The target is N-(5'-phosphoribosyl)anthranilate isomerase from Flexistipes: MFVKICGMKTDEQIRYAASLNYSMIGVVLHNGSKRFVCIEKAKELAKCAKETGIKSAAVGLTYDEVQNVAEYFDYIQIYEPVKTKFPTIFATSEEPADNIKYEYLLYDMSRGSGAFENFKSWIEKYRETIILAGGLNANNVARIIRRYRPFGVDVSSGVEDKTGEKNFDKMRKFILQTMF

The starting design is a 63-residue minibinder: DFVEKLILLIRLIKKSKNISDDTKELYVEKIQKIYKRYEDGEYGNEDDEKEVEEFLKFFKKLN

This is the structural model for those sequences.
């Protein structure tokens, strides 16, 4: 199971995710996010990911938000349906148009509500590349994997404490649930 | 940490080349039951902890 953890802010978080065998970390460049980091910090975090061998993604809404750091990451992750020279995770809340090029499709199942049981039948045609996201945590991810058998899963707030900091105990429990 | 041991153990099981996929699934189901008891219990189960250590030793040698 491919397991992505998003919203990394520190080298320690990245090193621990790598030690637990998470597949990819995400770093958020969208200024409106609670998980935003500036360009200089994003470059530092990308370097840390490379040193551990964990894959990395520069995450934003648009290409403009990530283009200045994209060369330091393995992937960009954007909602904007544009062609770029970088390996792309295309984020969406609906079925993608056929002409969009991407390496992975990230589908936000909850649309921010935490109600992830509302899947569309169209996701079955994308199983080889689809990453299911939105409201995932250690209590629901195993059921979601078993039911939908995606290529991967993504977690952010589901492994954070109430202060918004990554919680290492939750990170352990989340990835363990993806392995059953 | 006990949960870290379970993570490592499942990785070792899945990497094994000398065990069928059906047998790997049975071991993973056993580990899932061990985790369920750990999660439901307020203390570690001594028999489960011993079994996890024995499995770690076995699968480390196998790999």
């Amino acid at each position: 199971m491919f397991v992505k953890i998003c919203g990394m802010k520190t080298d320690e978080q990245i090193r621990y995710a790598a030690s637990l065998n998470y597949s990819m970390i995400g770093v958020v460049l969208h200024n409106g996010s609670k998980r935003f980091v500036c360009i200089e910090k994003a470059k530092e975090l990308a370097k840390c990911a490379k040193e551990t061998g964990i894959k990395s993604a520069a995450v934003g809404l648009t290409y403009d938000e990530v283009q200045n750091v994209a060369e330091y990451f393995d992937y960009i992750q954007i909602y904007e349906p544009v062609k770029t020279k970088f390996p792309t995770i295309f984020a969406t809340s609906e079925e993608p148009a056929d002409n969009i090029k991407y390496e992975y499709l990230l589908y936000d199942m909850s649309r921010g509500s935490g109600a992830f049981e509302n899947f569309k039948s169209w996701i079955e045609k994308y199983r080889e590349t689809i990453i299911l996201a939105g409201g995932l945590n250690a209590n629901n991810v195993a059921r979601i994997i078993r039911r939908y058998r995606p290529f991967g899963v993504d977690v952010s707030s589901g492994v954070e404490d109430k202060t918004g900091e990554k919680n290492f105990d939750k990170m352990r429990k989340f990835i363990l649930q993806t392995m059953f | 940490d006990f949960v870290e041991k379970l993570i490592l153990l499942i990785r070792l099981i899945k990497k094994s080349k000398n065990i069928s996929d059906d047998t790997k699934e049975l071991y993973v189901e056993k580990i899932q039951k061990i985790y369920k008891r750990y999660e439901d219990g307020e203390y570690g189960n001594e028999d489960d902890e011993k079994e996890v250590e024995e499995f770690l030793k076995f699968f480390k040698k196998l790999n």

The target's site comprises Tyr16, Leu20, Arg172, Lys173, Ile175, Leu176, Gln177 and Met179 in helices, plus Asn21 and Phe180 in loops. Each round swaps residues on the incumbent, the best binder design so far. All structures and binding changes here are computed, not measured in the lab.

## Round 1: Asp1

Problem: Asparagine goes in place of Asp1, which forms a salt bridge with target Arg172 but lies near target Asp169. Is the variant predicted to bind less or more avidly than the starting design?

Solution: More avidly, and it becomes the incumbent. Asn1 hydrogen-bonds to Arg172. A neutral amide probably keeps a polar contact while escaping repulsion from Asp169.

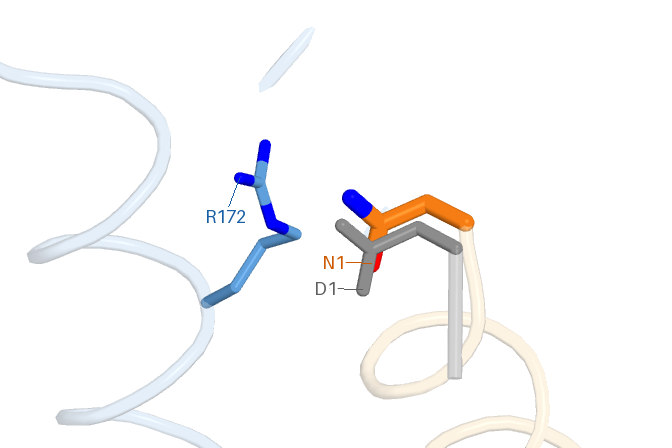
Asparagine in place of Asp1 beside Arg172, with the old side chain gray, the new one orange and the target blue. The close-ups each come from a single predicted structure, whose polar contacts are dashed; only those that persist from model to model count as bonds in the text.

## Round 2: Glu4, Lys14, Gln32

Problem: We put tryptophan in place of Glu4, glutamate in place of Lys14 and arginine in place of Gln32. On the target, Glu4 hydrogen-bonds to Tyr16 and touches Arg172, Lys14 hydrogen-bonds to Met179's backbone, and Gln32 meets Phe180. Would predicted binding be weaker or stronger?

Solution: Much weaker, most likely, with no reliable placement on the target. Tryptophan cannot mimic a carboxylate, nor can glutamate donate lysine's hydrogen bond, but no swap can be blamed individually.

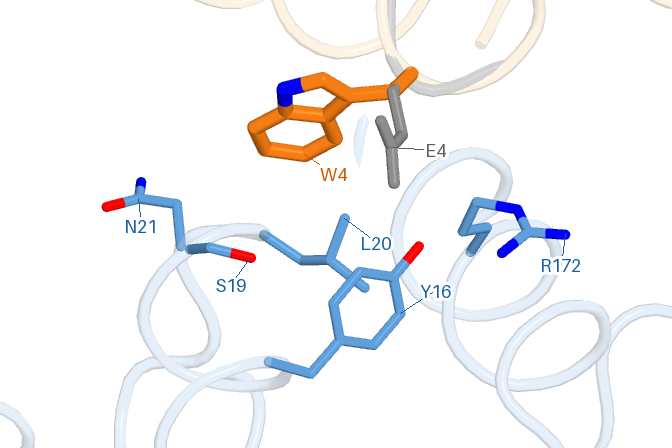
Tryptophan in place of Glu4, overlaid on the incumbent's pose near target Tyr16 and Arg172.

## Round 3: Ile10, Gln32

Problem: Valine goes in place of Ile10, which touches target Met179 and Phe180, and lysine in place of Gln32, also against Phe180. Is the prediction gain, loss or neutral?

Solution: Gain, and both swaps carry forward. Val10 keeps only Met179, which binder Ile7 stops touching. Lys32 still meets Phe180 but approaches the like-charged target Arg146. These contacts don't explain the improvement.

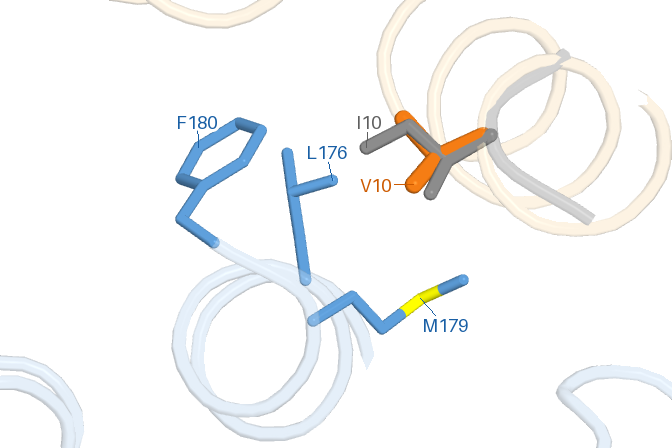
Valine in place of Ile10, with target Leu176, Met179 and Phe180.

## Round 4: Tyr35

Problem: Glutamine goes in place of Tyr35, which rests on target Leu176 and Phe180 from the second helix. Should we expect less or more avid binding?

Solution: Far less avid, and the modelled arrangement becomes uncertain. This lone swap suggests that the hydrophobic patch needs the broad aromatic ring, which a slim polar side chain cannot replace.

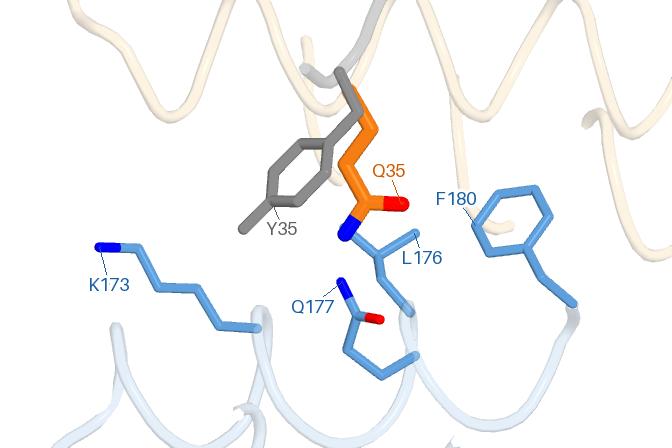
Glutamine in place of Tyr35, near target Leu176 and Phe180.

## Round 5: Arg11, Lys15, Glu25

Problem: We put valine in place of Arg11, arginine in place of Lys15 and glutamine in place of Glu25. Arg11 hydrogen-bonds to target Asn21 and touches Met179; the others lack steady target contacts. Would the modelled binding be weaker or stronger?

Solution: Stronger, most likely, and all three swaps join the incumbent. Val11 touches Asn21 and Met179, Arg15 takes over the hydrogen bond, and Gln25 stays clear. Binder Ile7 gains target Leu20 and regains Met179, and binder Lys14 settles against Met179, though Asn1 loses its hydrogen bond. The first helix may sit more snugly, but the credit belongs to the set.

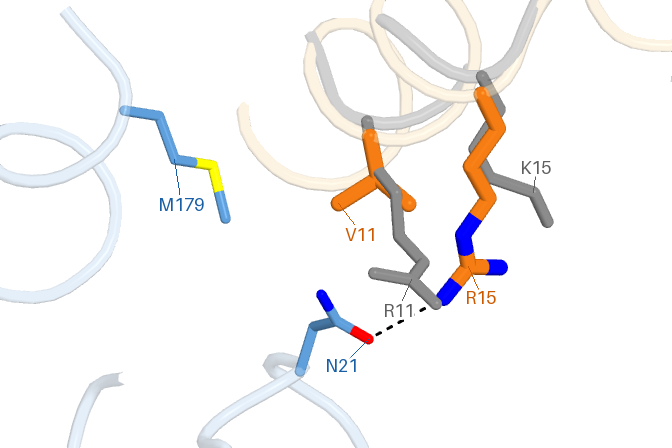
Valine in place of Arg11 and arginine in place of Lys15, with target Asn21 and Met179.

## Round 6: Val3, Glu39, Leu56

Problem: Leucine goes in place of Val3, which touches target Arg172, and methionine in place of both Glu39 and Leu56, which have no regular target partners. Which label fits predicted binding: gain, loss or neutral?

Solution: Neutral, so the incumbent stays. Leu3 additionally reaches target Lys173 and Leu176, Met39 meets Lys173, and Met56 remains away. Extra contact here apparently adds little.

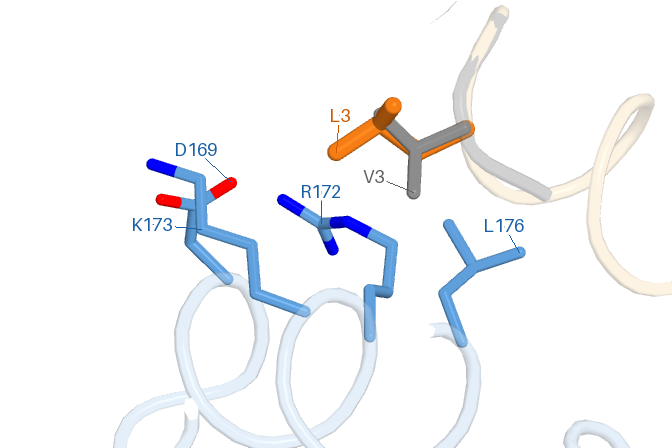
Leucine in place of Val3, near target Arg172, Lys173 and Leu176.

## Round 7: Val3, Val28, Gly44

Problem: We put leucine in place of Val3 (against target Arg172), threonine in place of Val28 (against Phe180) and proline in place of Gly44 (in a loop, off the interface). Is the variant expected to bind less or more avidly?

Solution: About equally avidly, so nothing is kept. Leu3 adds Lys173, and Thr28 and binder Ile31 touch Phe180. Binder Glu42 forms a salt bridge with target Lys173 but nears Asp169, effects that may cancel.

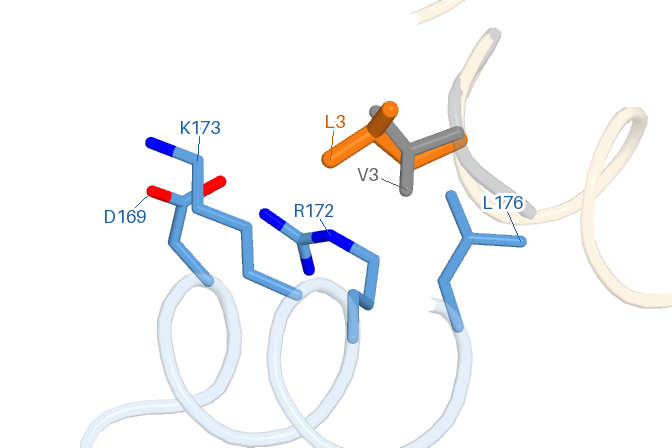
Leucine in place of Val3, with target Asp169, Arg172 and Lys173.

## Round 8: Val28

Problem: The only swap is threonine in place of Val28, beside target Phe180. Would predicted binding be weaker or stronger?

Solution: Probably neither, and valine stays. Thr28 keeps the contact, presumably because it has nearly valine's shape.

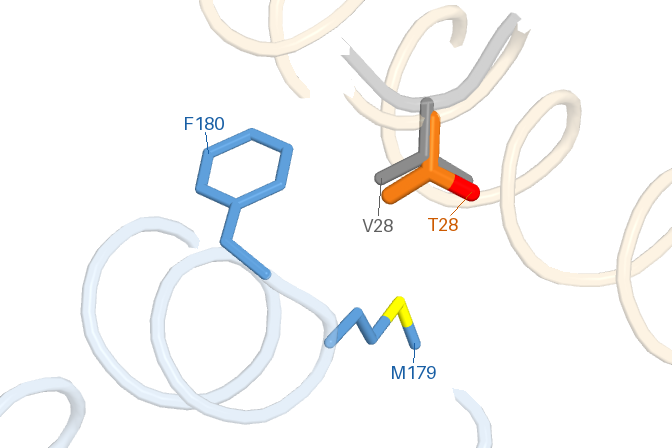
Threonine in place of Val28, with target Met179 and Phe180.

## Round 9: Glu4, Lys32, Tyr35

Problem: We put serine in place of Glu4 (against target Tyr16 and Arg172), isoleucine in place of Lys32 (against Phe180) and methionine in place of Tyr35 (against Leu176 and Phe180). Is the computed result gain, loss or neutral?

Solution: A large loss, with no dependable docking. Serine may be too short to reach Tyr16, and methionine lacks a ring, but the effects cannot be separated.

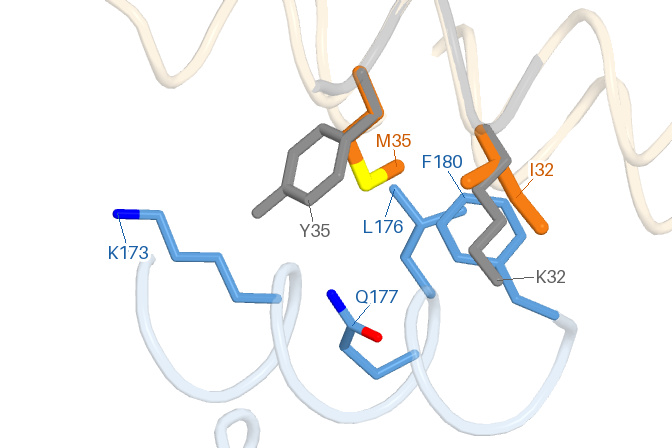
Methionine in place of Tyr35 and isoleucine in place of Lys32, overlaid on the incumbent's pose near target Leu176 and Phe180.

## Round 10: Asp22, Val28, Glu39

Problem: We put glutamate in place of Asp22, threonine in place of Val28 and methionine in place of Glu39. Only Val28 steadily touches the target, at Phe180. Is predicted binding less or more avid?

Solution: About equally avid, and the incumbent holds. Glu22 stays clear, Thr28 keeps Phe180, and Met39 again finds target Lys173, apparently a peripheral contact.

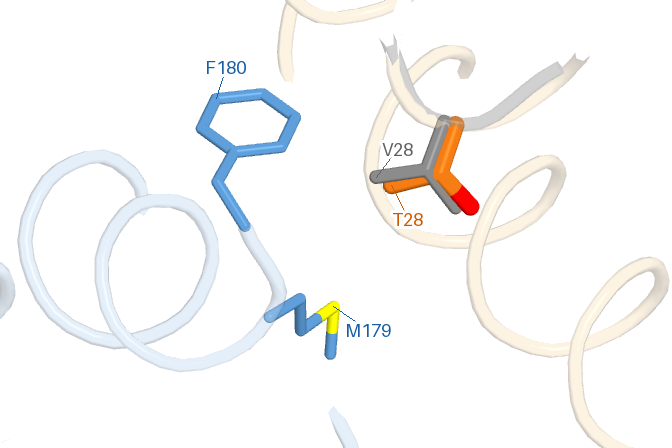
Threonine in place of Val28, beside target Met179 and Phe180.

## Round 11: Glu4, Val11

Problem: Proline goes in place of Glu4, partner of target Tyr16 and Arg172, and arginine in place of Val11, which touches Asn21 and Met179. Should we expect weaker or stronger binding?

Solution: Much weaker, most likely, and the binder's position is unresolved. Earlier incumbents carried Arg11, so suspicion falls on proline, which removes the hydrogen bond to Tyr16 and may distort the helix.

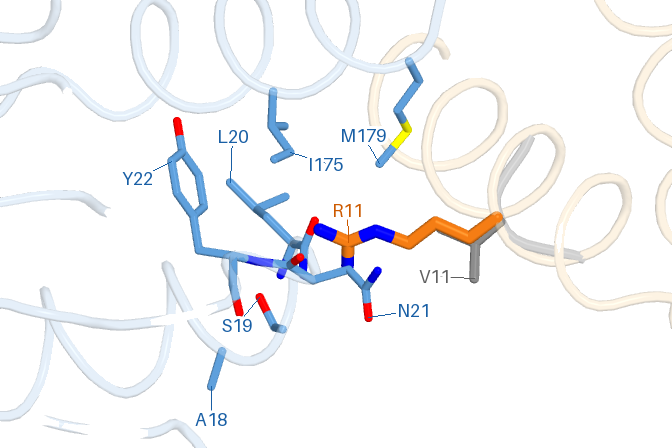
Arginine in place of Val11, overlaid on the incumbent's pose near target Asn21 and Met179.

## Round 12: Val3, Glu4, Tyr35

Problem: We put isoleucine in place of Val3 (against target Arg172), arginine in place of Glu4 (against Tyr16 and Arg172) and aspartate in place of Tyr35 (against Leu176 and Phe180). Is the prediction gain, loss or neutral?

Solution: A large loss, without a trustworthy bound structure. Arg4 may repel Arg172, and Asp35 would bring charge to a hydrophobic patch; either could suffice.

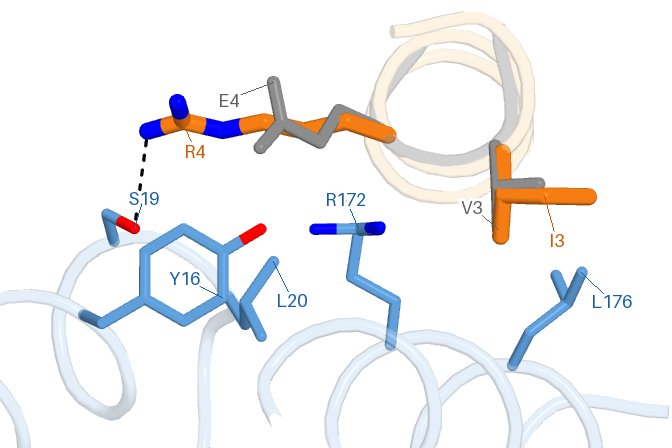
Arginine in place of Glu4 and isoleucine in place of Val3, near target Tyr16 and Arg172.

## Round 13: Leu6, Val28, Ile31

Problem: We put methionine in place of Leu6 (against target Leu176), isoleucine in place of Val28 (against Phe180) and valine in place of Ile31 (grazing Phe180). Does the modelled variant bind less or more avidly?

Solution: About equally avidly, so none is kept. Met6 only brushes Leu176, while Ile28 and Val31 both meet Phe180. These positions seem to tolerate modest hydrophobic reshaping.

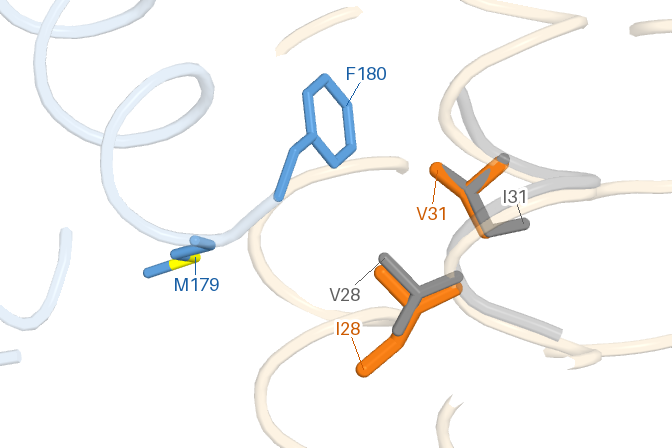
Isoleucine in place of Val28 and valine in place of Ile31, with target Met179 and Phe180.

## Round 14: Leu8, Ile31

Problem: Alanine goes in place of Leu8, which lacks steady target contact, and valine in place of Ile31, which skims target Phe180. Would predicted binding be weaker or stronger?

Solution: Probably neither, leaving the incumbent unchanged. Ala8 stays clear, and Val31's firmer contact with Phe180 seems to matter little.

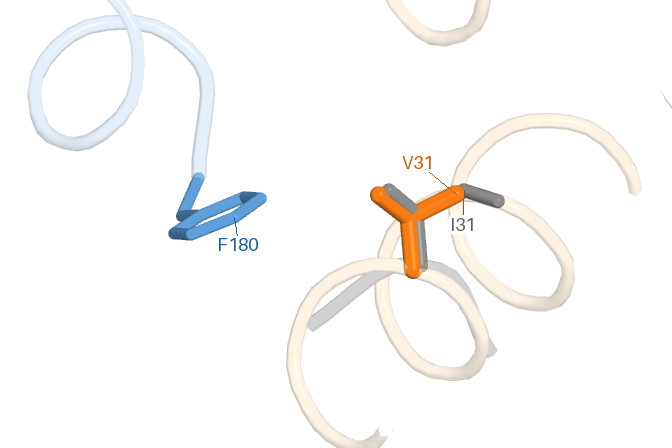
Valine in place of Ile31, beside target Phe180.

## Round 15: Val10, Ile31

Problem: Aspartate goes in place of Val10, which touches target Met179, and methionine in place of Ile31, at the fringe of Phe180. Is the expected result gain, loss or neutral?

Solution: A large loss, and no convincing complex emerges. Burying a charge against Met179 is the likelier cause, though methionine may contribute.

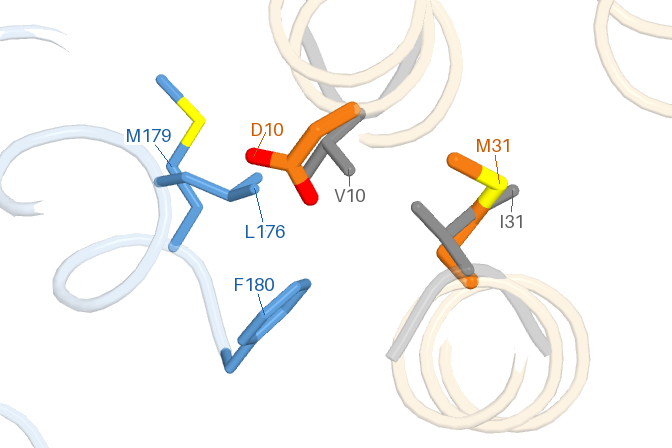
Aspartate in place of Val10 and methionine in place of Ile31, overlaid on the incumbent's pose near target Met179 and Phe180.

## What the predictions favor

The best design comes from round 5 and carries Asn1, Val10, Val11, Arg15, Gln25 and Lys32. It has a confidently modelled interface and is predicted to bind far better than the start: NFVEKLILLVVLIKRSKNISDDTKQLYVEKIKKIYKRYEDGEYGNEDDEKEVEEFLKFFKKLN

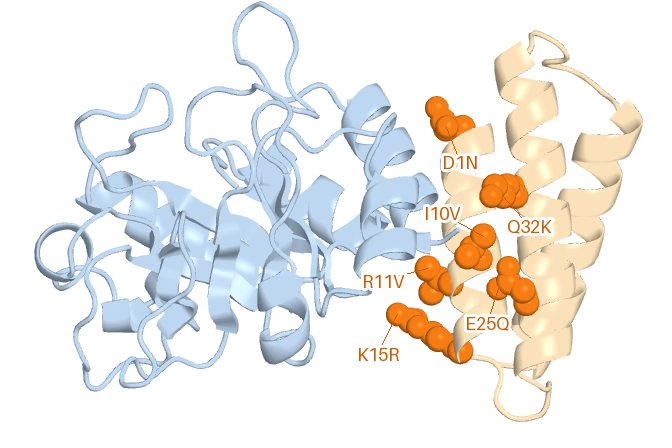
The final complex, with the target pale blue, the binder pale orange and side chains changed from the start as orange spheres.

The predictions favor hydrophobic cover for target Leu176, Met179 and Phe180. Binder Tyr35 has the clearest support, since its lone swap causes a large predicted loss. Ile7, never swapped, spans the center of the site, with Leu6, Val10 and Val11 alongside.

Around that core, they favor neutral asparagine at binder position 1, and hydrogen-bond donors at 14 and 15 for the target's Met179 backbone and Asn21. Glu4, facing target Tyr16 and Arg172, looks worth keeping: every variant lacking it fares far worse, though always with other swaps present.

Binder positions 3, 28 and 31 accept similar side chains without predicted gain. The things to avoid are losing the ring at 35 and, more tentatively, placing negative charge at 10 or giving up the carboxylate at 4.